The target was a bacterial HNH endonuclease, or possibly a single domain of one.

Target sequence: MSHTRISPALRQAVAERSGHRCSYCQTAESITGSLFTVDHIVPESLGGQTALDNLCLACWECNLLKHDRIIATDPETGATVRLFNPNTQAWREHFSWQMVGLLIVGLTSTGRATVNAIRLNRPALVNARRLWIQIGSHPPQD

The binder was a helical miniprotein of 84 residues.

Starting sequence: SLREFLRELYKRARESDKSFKELEKEYAKEIKAAIKKEYGKELSEDTYNKLASKFLDGVFQFPEEYQDDVVEQGAILIERKIAQ

Predicted structure:
Amino acid sequence: MSHTRISPALRQAVAERSGHRCSYCQTAESITGSLFTVDHIVPESLGGQTALDNLCLACWECNLLKHDRIIATDPETGATVRLFNPNTQAWREHFSWQMVGLLIVGLTSTGRATVNAIRLNRPALVNARRLWIQIGSHPPQD
Amino acid sequence: SLREFLRELYKRARESDKSFKELEKEYAKEIKAAIKKEYGKELSEDTYNKLASKFLDGVFQFPEEYQDDVVEQGAILIERKIAQ
């Protein structure tokens, strides 16, 4: 099986639905000056379809770190849980911003597992958020 | 340089009739060699596969006029892995 290619038109549709933000770290394309890529929420290797319901926008590094996983370990409880699904779950039910947007905190097992697995507080991103907060461009208001 | 190397890979992928999986396998080997040559480092085989996969995702998701952006983002992914 070849990896299904995601056309520019499909990528655009996914980006528009996501408000042009990474589905995991919530970083906006506009603040980075970069276009983000599309993530299969359920990877094709696990039977996921290349269809709008299974696609989300993710920054390059979040996409790389998620890779083809759908589960991860909650570091607080040790339980294996499903990763956050941005198309069926509300971000604010599983995560919150701490320190005025500097850190993402997991509110649920899925939230904590996702923060850990995708490294949503990786140092480079936290350093960038510190600057974005100073200029009034972060965190997202919605 | 790393960006010149990725520009060559970008062009090759656009001109290739190979499947994504064939390109991914080929490019993981070439990325491994380039990282060793440019930085003297070896990463895990899984990391090379992931880098190749995500670079190729970028090559095919964006119109050709975005070549420089795709190359730059691929380079940044690699540079961040090297710094870890």

The site comprised the target's N-terminal stretch through R11, a loop and strand from S34 to V38, and a helix bearing W60, E61, N63 and L64, followed by a loop with H67 and D68. All structures and effects on binding described here came from computation, not from experiment. Each variant was compared with the parent sequence, meaning the best design up to that point.

D57S shortened an aspartate in the binder's third helix that only grazed target H3. With this mutation, the binder was predicted to bind far less avidly, and no reliable bound arrangement emerged. So faint a contact did not explain so large a loss.

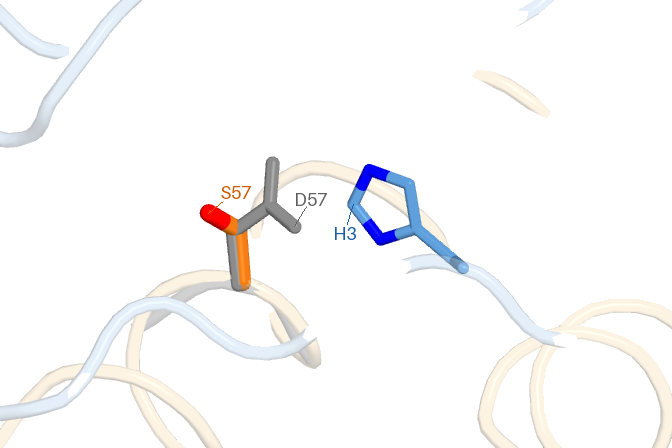
D57S, laid onto the parent's pose near target H3, with the old side chain in gray, the new one in orange and target residues in blue. These views use one predicted model apiece and draw its polar contacts as dashes; some don't hold up in repeat predictions, and the text doesn't count them.

G58L/F60Q changed two residues of the same helix: G58 lay at the fringe of target W60, and F60 rested against target R5. In summary, the prediction was a major setback. The binder could not be placed with confidence. Leucine may have crowded the space glycine left open, or the phenyl ring may have been missed; the pair did not separate these effects.

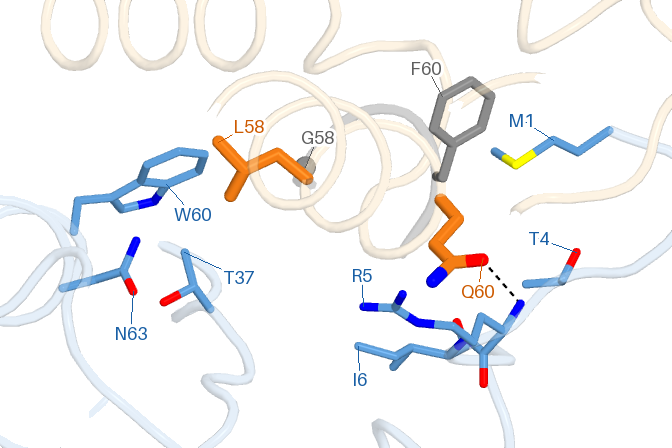
G58L/F60Q, with target residues including R5, I6, T37 and W60.

F60D/F62E put acids in place of two binder phenylalanines, F60 against target R5 and the loop residue F62 against target R11 and L35. The computed interface was much worse than that of the parent sequence, with no dependable pose. Acids beside arginines look attractive on paper, but these positions probably needed nonpolar surface more than opposite charge.

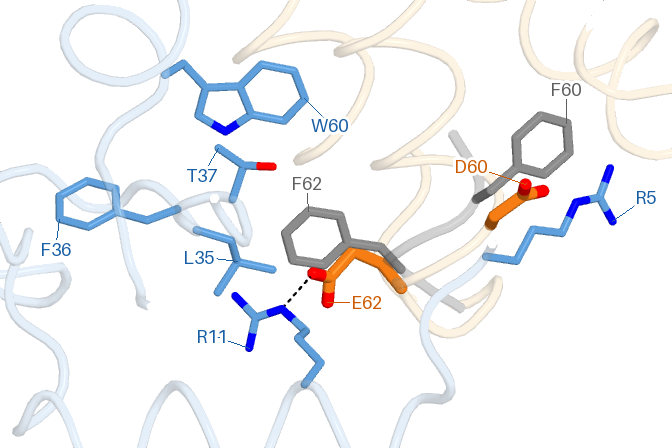
F60D/F62E, with target residues including R5, R11 and L35.

D46T/K50R altered two third-helix residues near target H67, which D46 brushed and K50 leaned on. With this pair, the binder was expected to bind more avidly, and both mutations were carried forward. T46 made no lasting contact, while R50 stayed against H67 despite the nearby positive charge of target R69. Elsewhere, binder K18 gained a backbone hydrogen bond to target R5, binder Q61 reached target R11, and binder F62 reached target T37. Arginine's flat guanidinium group may have suited the histidine ring, but neither mutation was tested alone.

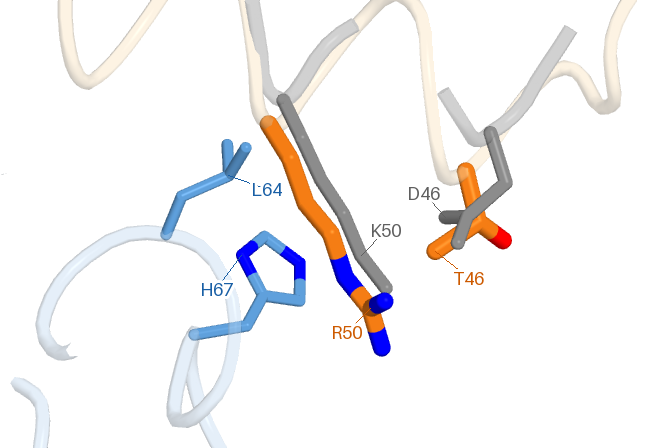
D46T/K50R beside target L64 and H67.

Q61L replaced a third-helix glutamine that nestled among target I6, R11, T37 and V38 and hydrogen-bonded to the V38 backbone. The predicted result was a large setback. Leucine still touched I6, T37 and V38, but lost R11 and the hydrogen bond. Binder K18 also lost its bond to target R5, and binder P63 left target P8. Packing alone apparently could not replace an amide paired with the target's backbone.

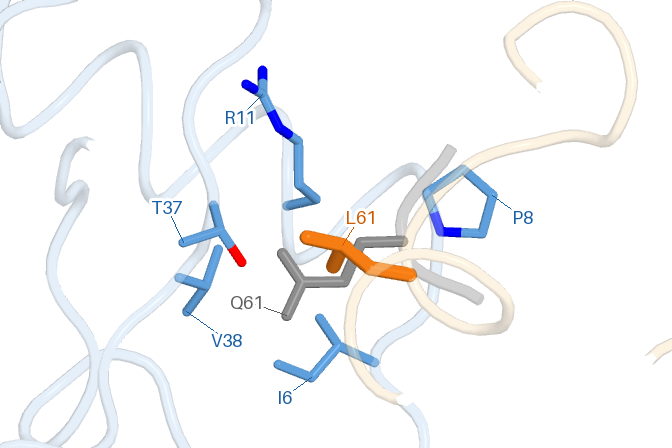
Q61L among target I6, P8, R11, T37 and V38.

L77F enlarged a leucine in the binder's fourth helix that sat against target W60, E61 and L64. The modelled interface fell far below that of the parent sequence, and no convincing complex formed. A rigid ring was probably too bulky for this spot on the target helix.

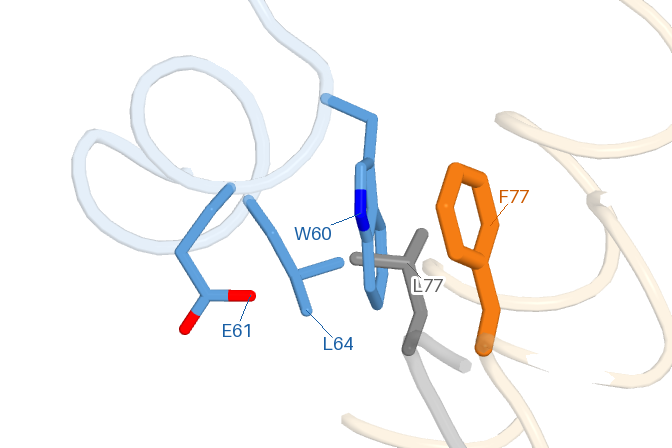
L77F facing target W60, E61 and L64.

Q61D put a shorter, charged residue in place of the glutamine that touched target I6, R11, T37 and V38. With it, predicted binding was far weaker, and the binder's placement became uncertain. Aspartate has less reach and cannot donate a hydrogen bond, so it likely failed to reproduce the link to the V38 backbone.

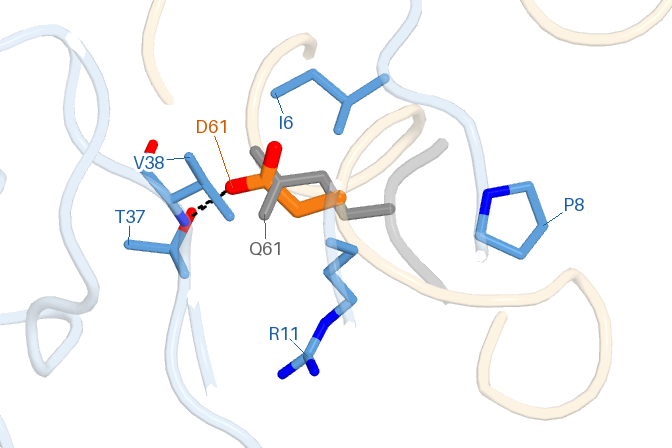
Q61D among target I6, P8, R11, T37 and V38.

L51Y/K54F brought two aromatic rings into the third helix, where L51 touched target L64, and K54 touched target N63 and L64 and hydrogen-bonded to N63. The prediction amounted to a setback. Y51 kept L64, while F54 lay against target W60, N63 and L64 without the hydrogen bond. Binder F62 and V70 also gained W60, but binder K18 and Q61 lost target R5 and R11, respectively. The added packing seemingly did not repay the lost interactions.

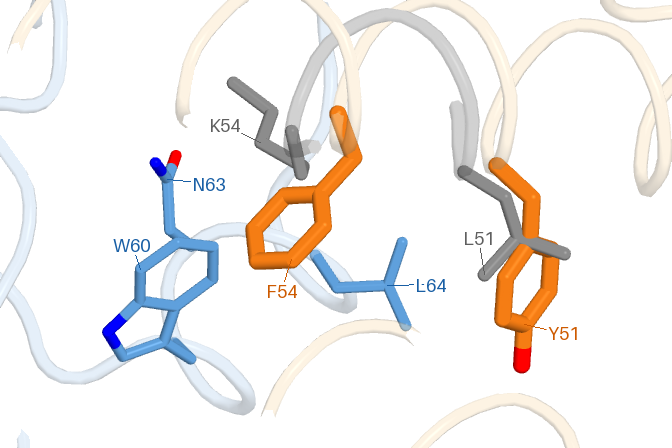
L51Y/K54F beside target W60, N63 and L64.

K18L/Q61D changed a binder loop lysine, linked by a backbone hydrogen bond to target R5, together with the glutamine bonded to target V38. The computed interface was far poorer than the parent's, and no trustworthy pose was found. Q61D alone had done the same, so little could be learned about K18L.

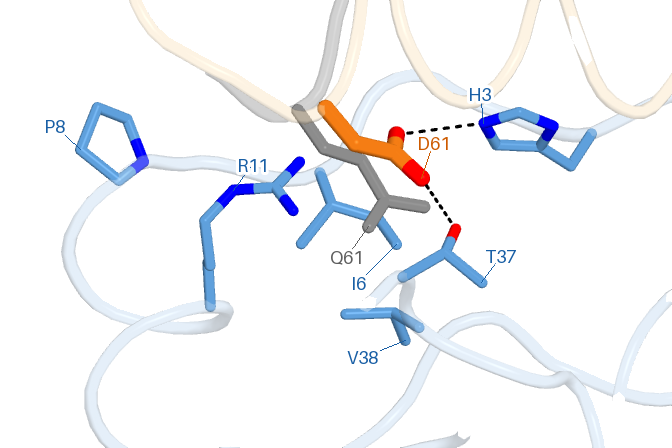
Q61D from the K18L/Q61D variant, with target residues including I6, R11, T37 and V38.

L51S/K54D placed short polar side chains at the two binder positions covering target N63 and L64. With these mutations, the binder was expected to hold the target far less tightly. It had no well-defined bound position. Both substitutions removed hydrocarbon, probably leaving L64 uncovered, although the charge reversal may also have mattered.

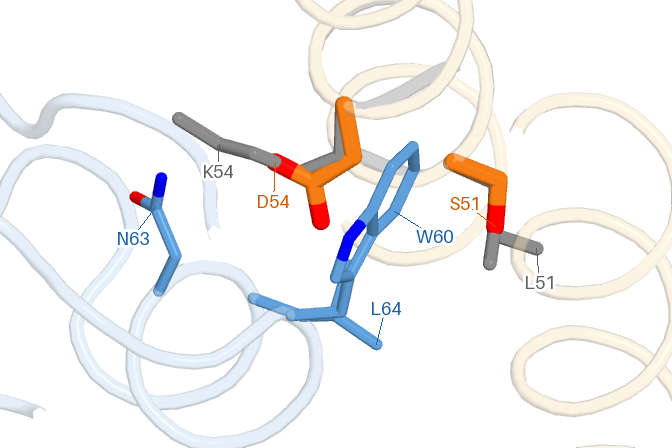
L51S/K54D, laid onto the parent's pose near target W60, N63 and L64.

L77N exchanged the leucine against target W60, E61 and L64 for a polar residue of similar size. This was a severe predicted setback. Asparagine retained only L64. Binder K54 gained target W60, but binder L51 lost target L64 and binder F62 lost target T37. An amide was presumably a poor match for this largely nonpolar patch.

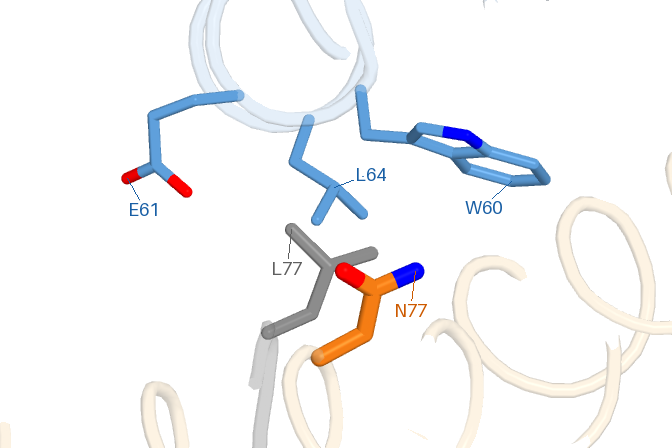
L77N facing target W60, E61 and L64.

D69H changed a fourth-helix aspartate that had no consistent contact with the target. The modelled interface was better than that of the parent sequence, and the mutation was kept. Histidine settled against target S34 and L35 and hydrogen-bonded to the L35 backbone. Binder F62 traded target T37 for W60, while binder K18 and Q61 lost target R5 and R11, respectively. The gain likely came from giving an idle position a ring able both to pack and to hydrogen-bond.

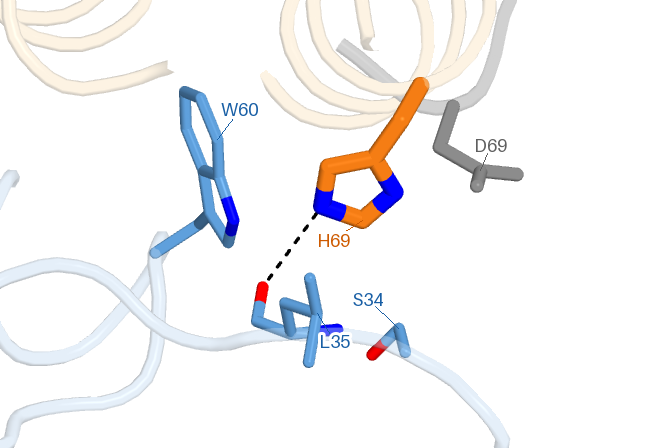
D69H beside target S34, L35 and W60.

L77F was then tried in the parent sequence carrying H69, where the leucine still met target W60, E61 and L64. With this mutation, the binder was predicted to bind much less avidly. Phenylalanine touched W60 and L64 but not E61. Binder Q61 regained target R11, whereas H69 stopped packing against target L35, suggesting that the larger ring shifted the fourth helix.

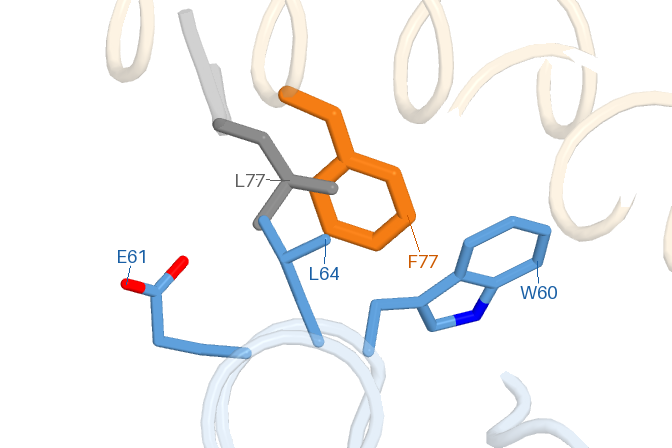
L77F in the binder carrying H69, with target W60, E61 and L64.

Q73W replaced a fourth-helix glutamine lying against target W60. In sum, the prediction was a large setback, with no credible bound structure. There may simply have been no room for a second indole beside the target's own.

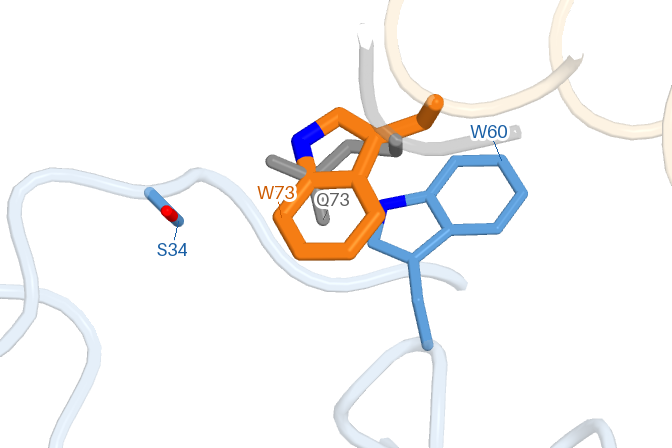
Q73W beside target S34 and W60.

F62Q changed the binder's loop phenylalanine, which then touched target R11, L35 and W60. The computed interface ranked far below the parent's. Glutamine kept only L35, and binder H69 lost its packing there, although binder R50 gained target L64. This single mutation supported the inference that the ring at position 62 bridged several parts of the site.

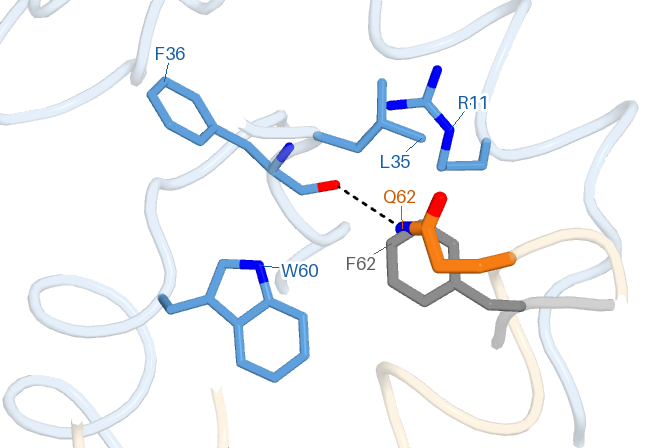
F62Q among target R11, L35, F36 and W60.

R80N shortened a fourth-helix arginine that formed a salt bridge with target E61. With this mutation, the binder was expected to bind more tightly, and the variant became the parent sequence. Asparagine hydrogen-bonded to the same glutamate. A salt bridge is not automatically the better interaction: the short amide may have cost less to immobilize and to strip of water.

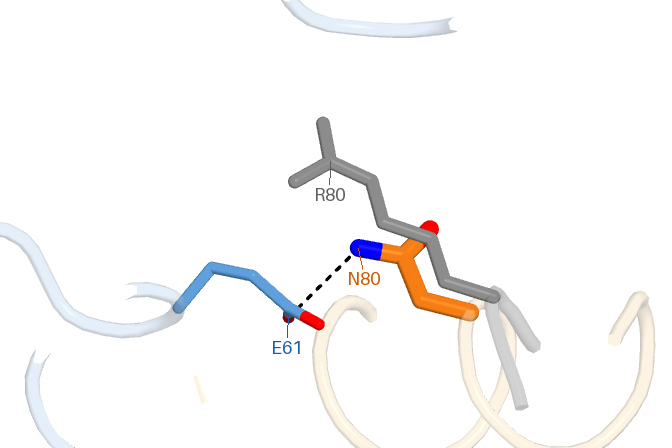
R80N beside target E61.

F62N/N80D altered the phenylalanine against target R11 and L35 and the asparagine bonded to target E61. The predicted outcome was a major setback, and the pose was left unresolved. Losing the ring was probably costly, as with F62Q, and an acid facing E61 may have added repulsion.

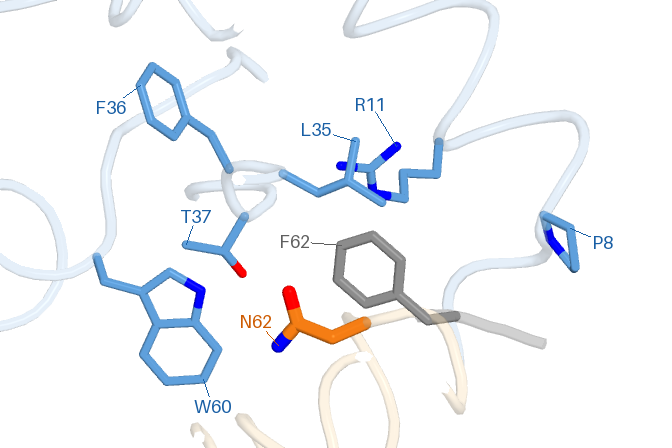
F62N from the F62N/N80D variant, with target residues including R11, L35 and W60.

V70M lengthened a fourth-helix valine that only skimmed target W60. The modelled interface was much worse than that of the parent sequence. Methionine did pack against W60, but binder Q61 lost its packing with target T37 and V38, and binder L77 lost target E61. The extra bulk may have wedged the surfaces apart.

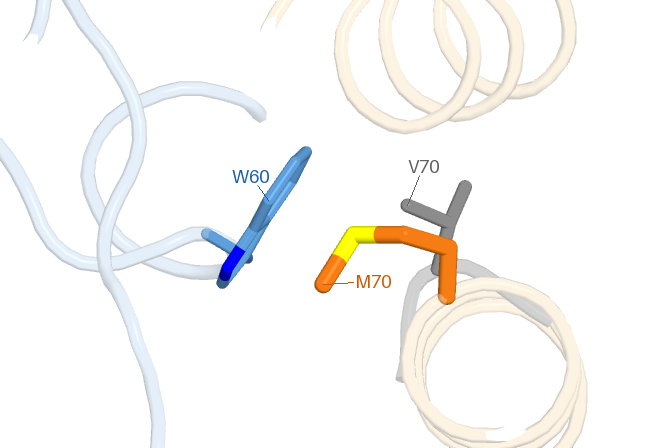
V70M beside target W60.

Q61W put a large ring in place of the glutamine that touched target I6, T37 and V38 and bonded to the V38 backbone. With it, the binder was predicted to bind far more weakly. Tryptophan touched target I6, V38 and H40 and bonded to the backbone of target T4 instead. Binder F60 exchanged its packing against target R5 for a backbone hydrogen bond, and binder R14 came close to that same positive residue. The ring apparently forced a less favorable arrangement around the target's N-terminus.

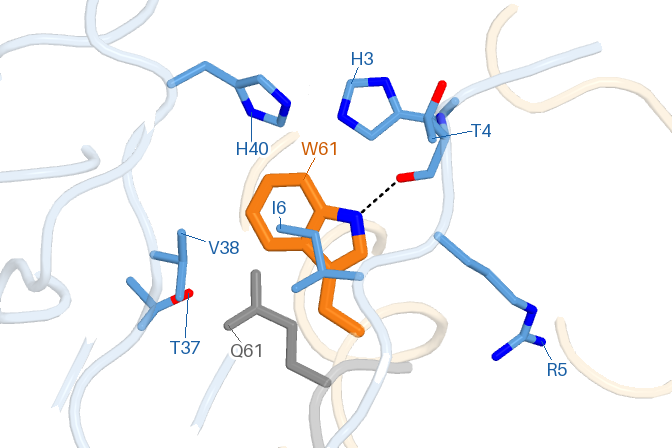
Q61W, with target residues including T4, R5, I6, V38 and H40.

The best design of the series carried D46T/K50R/D69H/R80N. Its interface was confidently predicted and ranked far above that of the starting sequence.

Final sequence: SLREFLRELYKRARESDKSFKELEKEYAKEIKAAIKKEYGKELSETTYNRLASKFLDGVFQFPEEYQDHVVEQGAILIENKIAQ

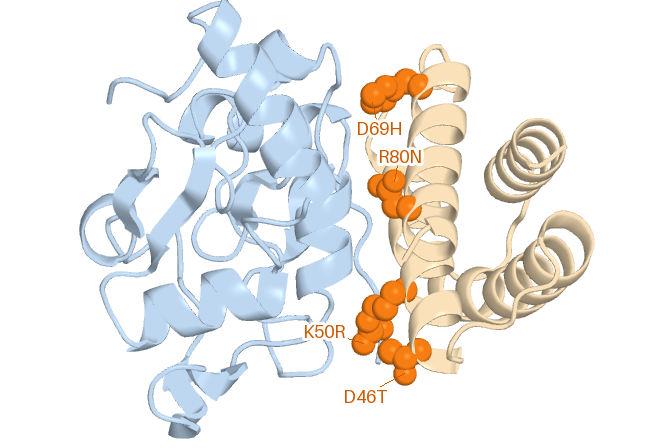
The whole final complex, with the target in pale blue, the binder in pale orange and the side chains that differ from the start as orange spheres.

Taken together, the predictions favored a binder that paired with the target's backbone and fitted its nonpolar patches closely. Along the target's loop and strand, they favored glutamine at binder position 61, bonded to the backbone of target V38, and histidine at 69, bonded to that of target L35. Phenylalanine at binder position 62 covered target R11 and L35. Against the target helix, the preferred binder residues were leucine at 77, glutamine rather than tryptophan at 73, and a neutral asparagine at 80 facing target E61. Support for binder T46, R50, L51, K54, G58 and F60 came only from paired mutations, so their individual roles were less certain.

The predictions disfavored extra bulk around target W60, polar replacements at binder positions 62 and 77, and every tested substitute for binder Q61. They also favored keeping binder D57 and V70, although both made only marginal contact with the target.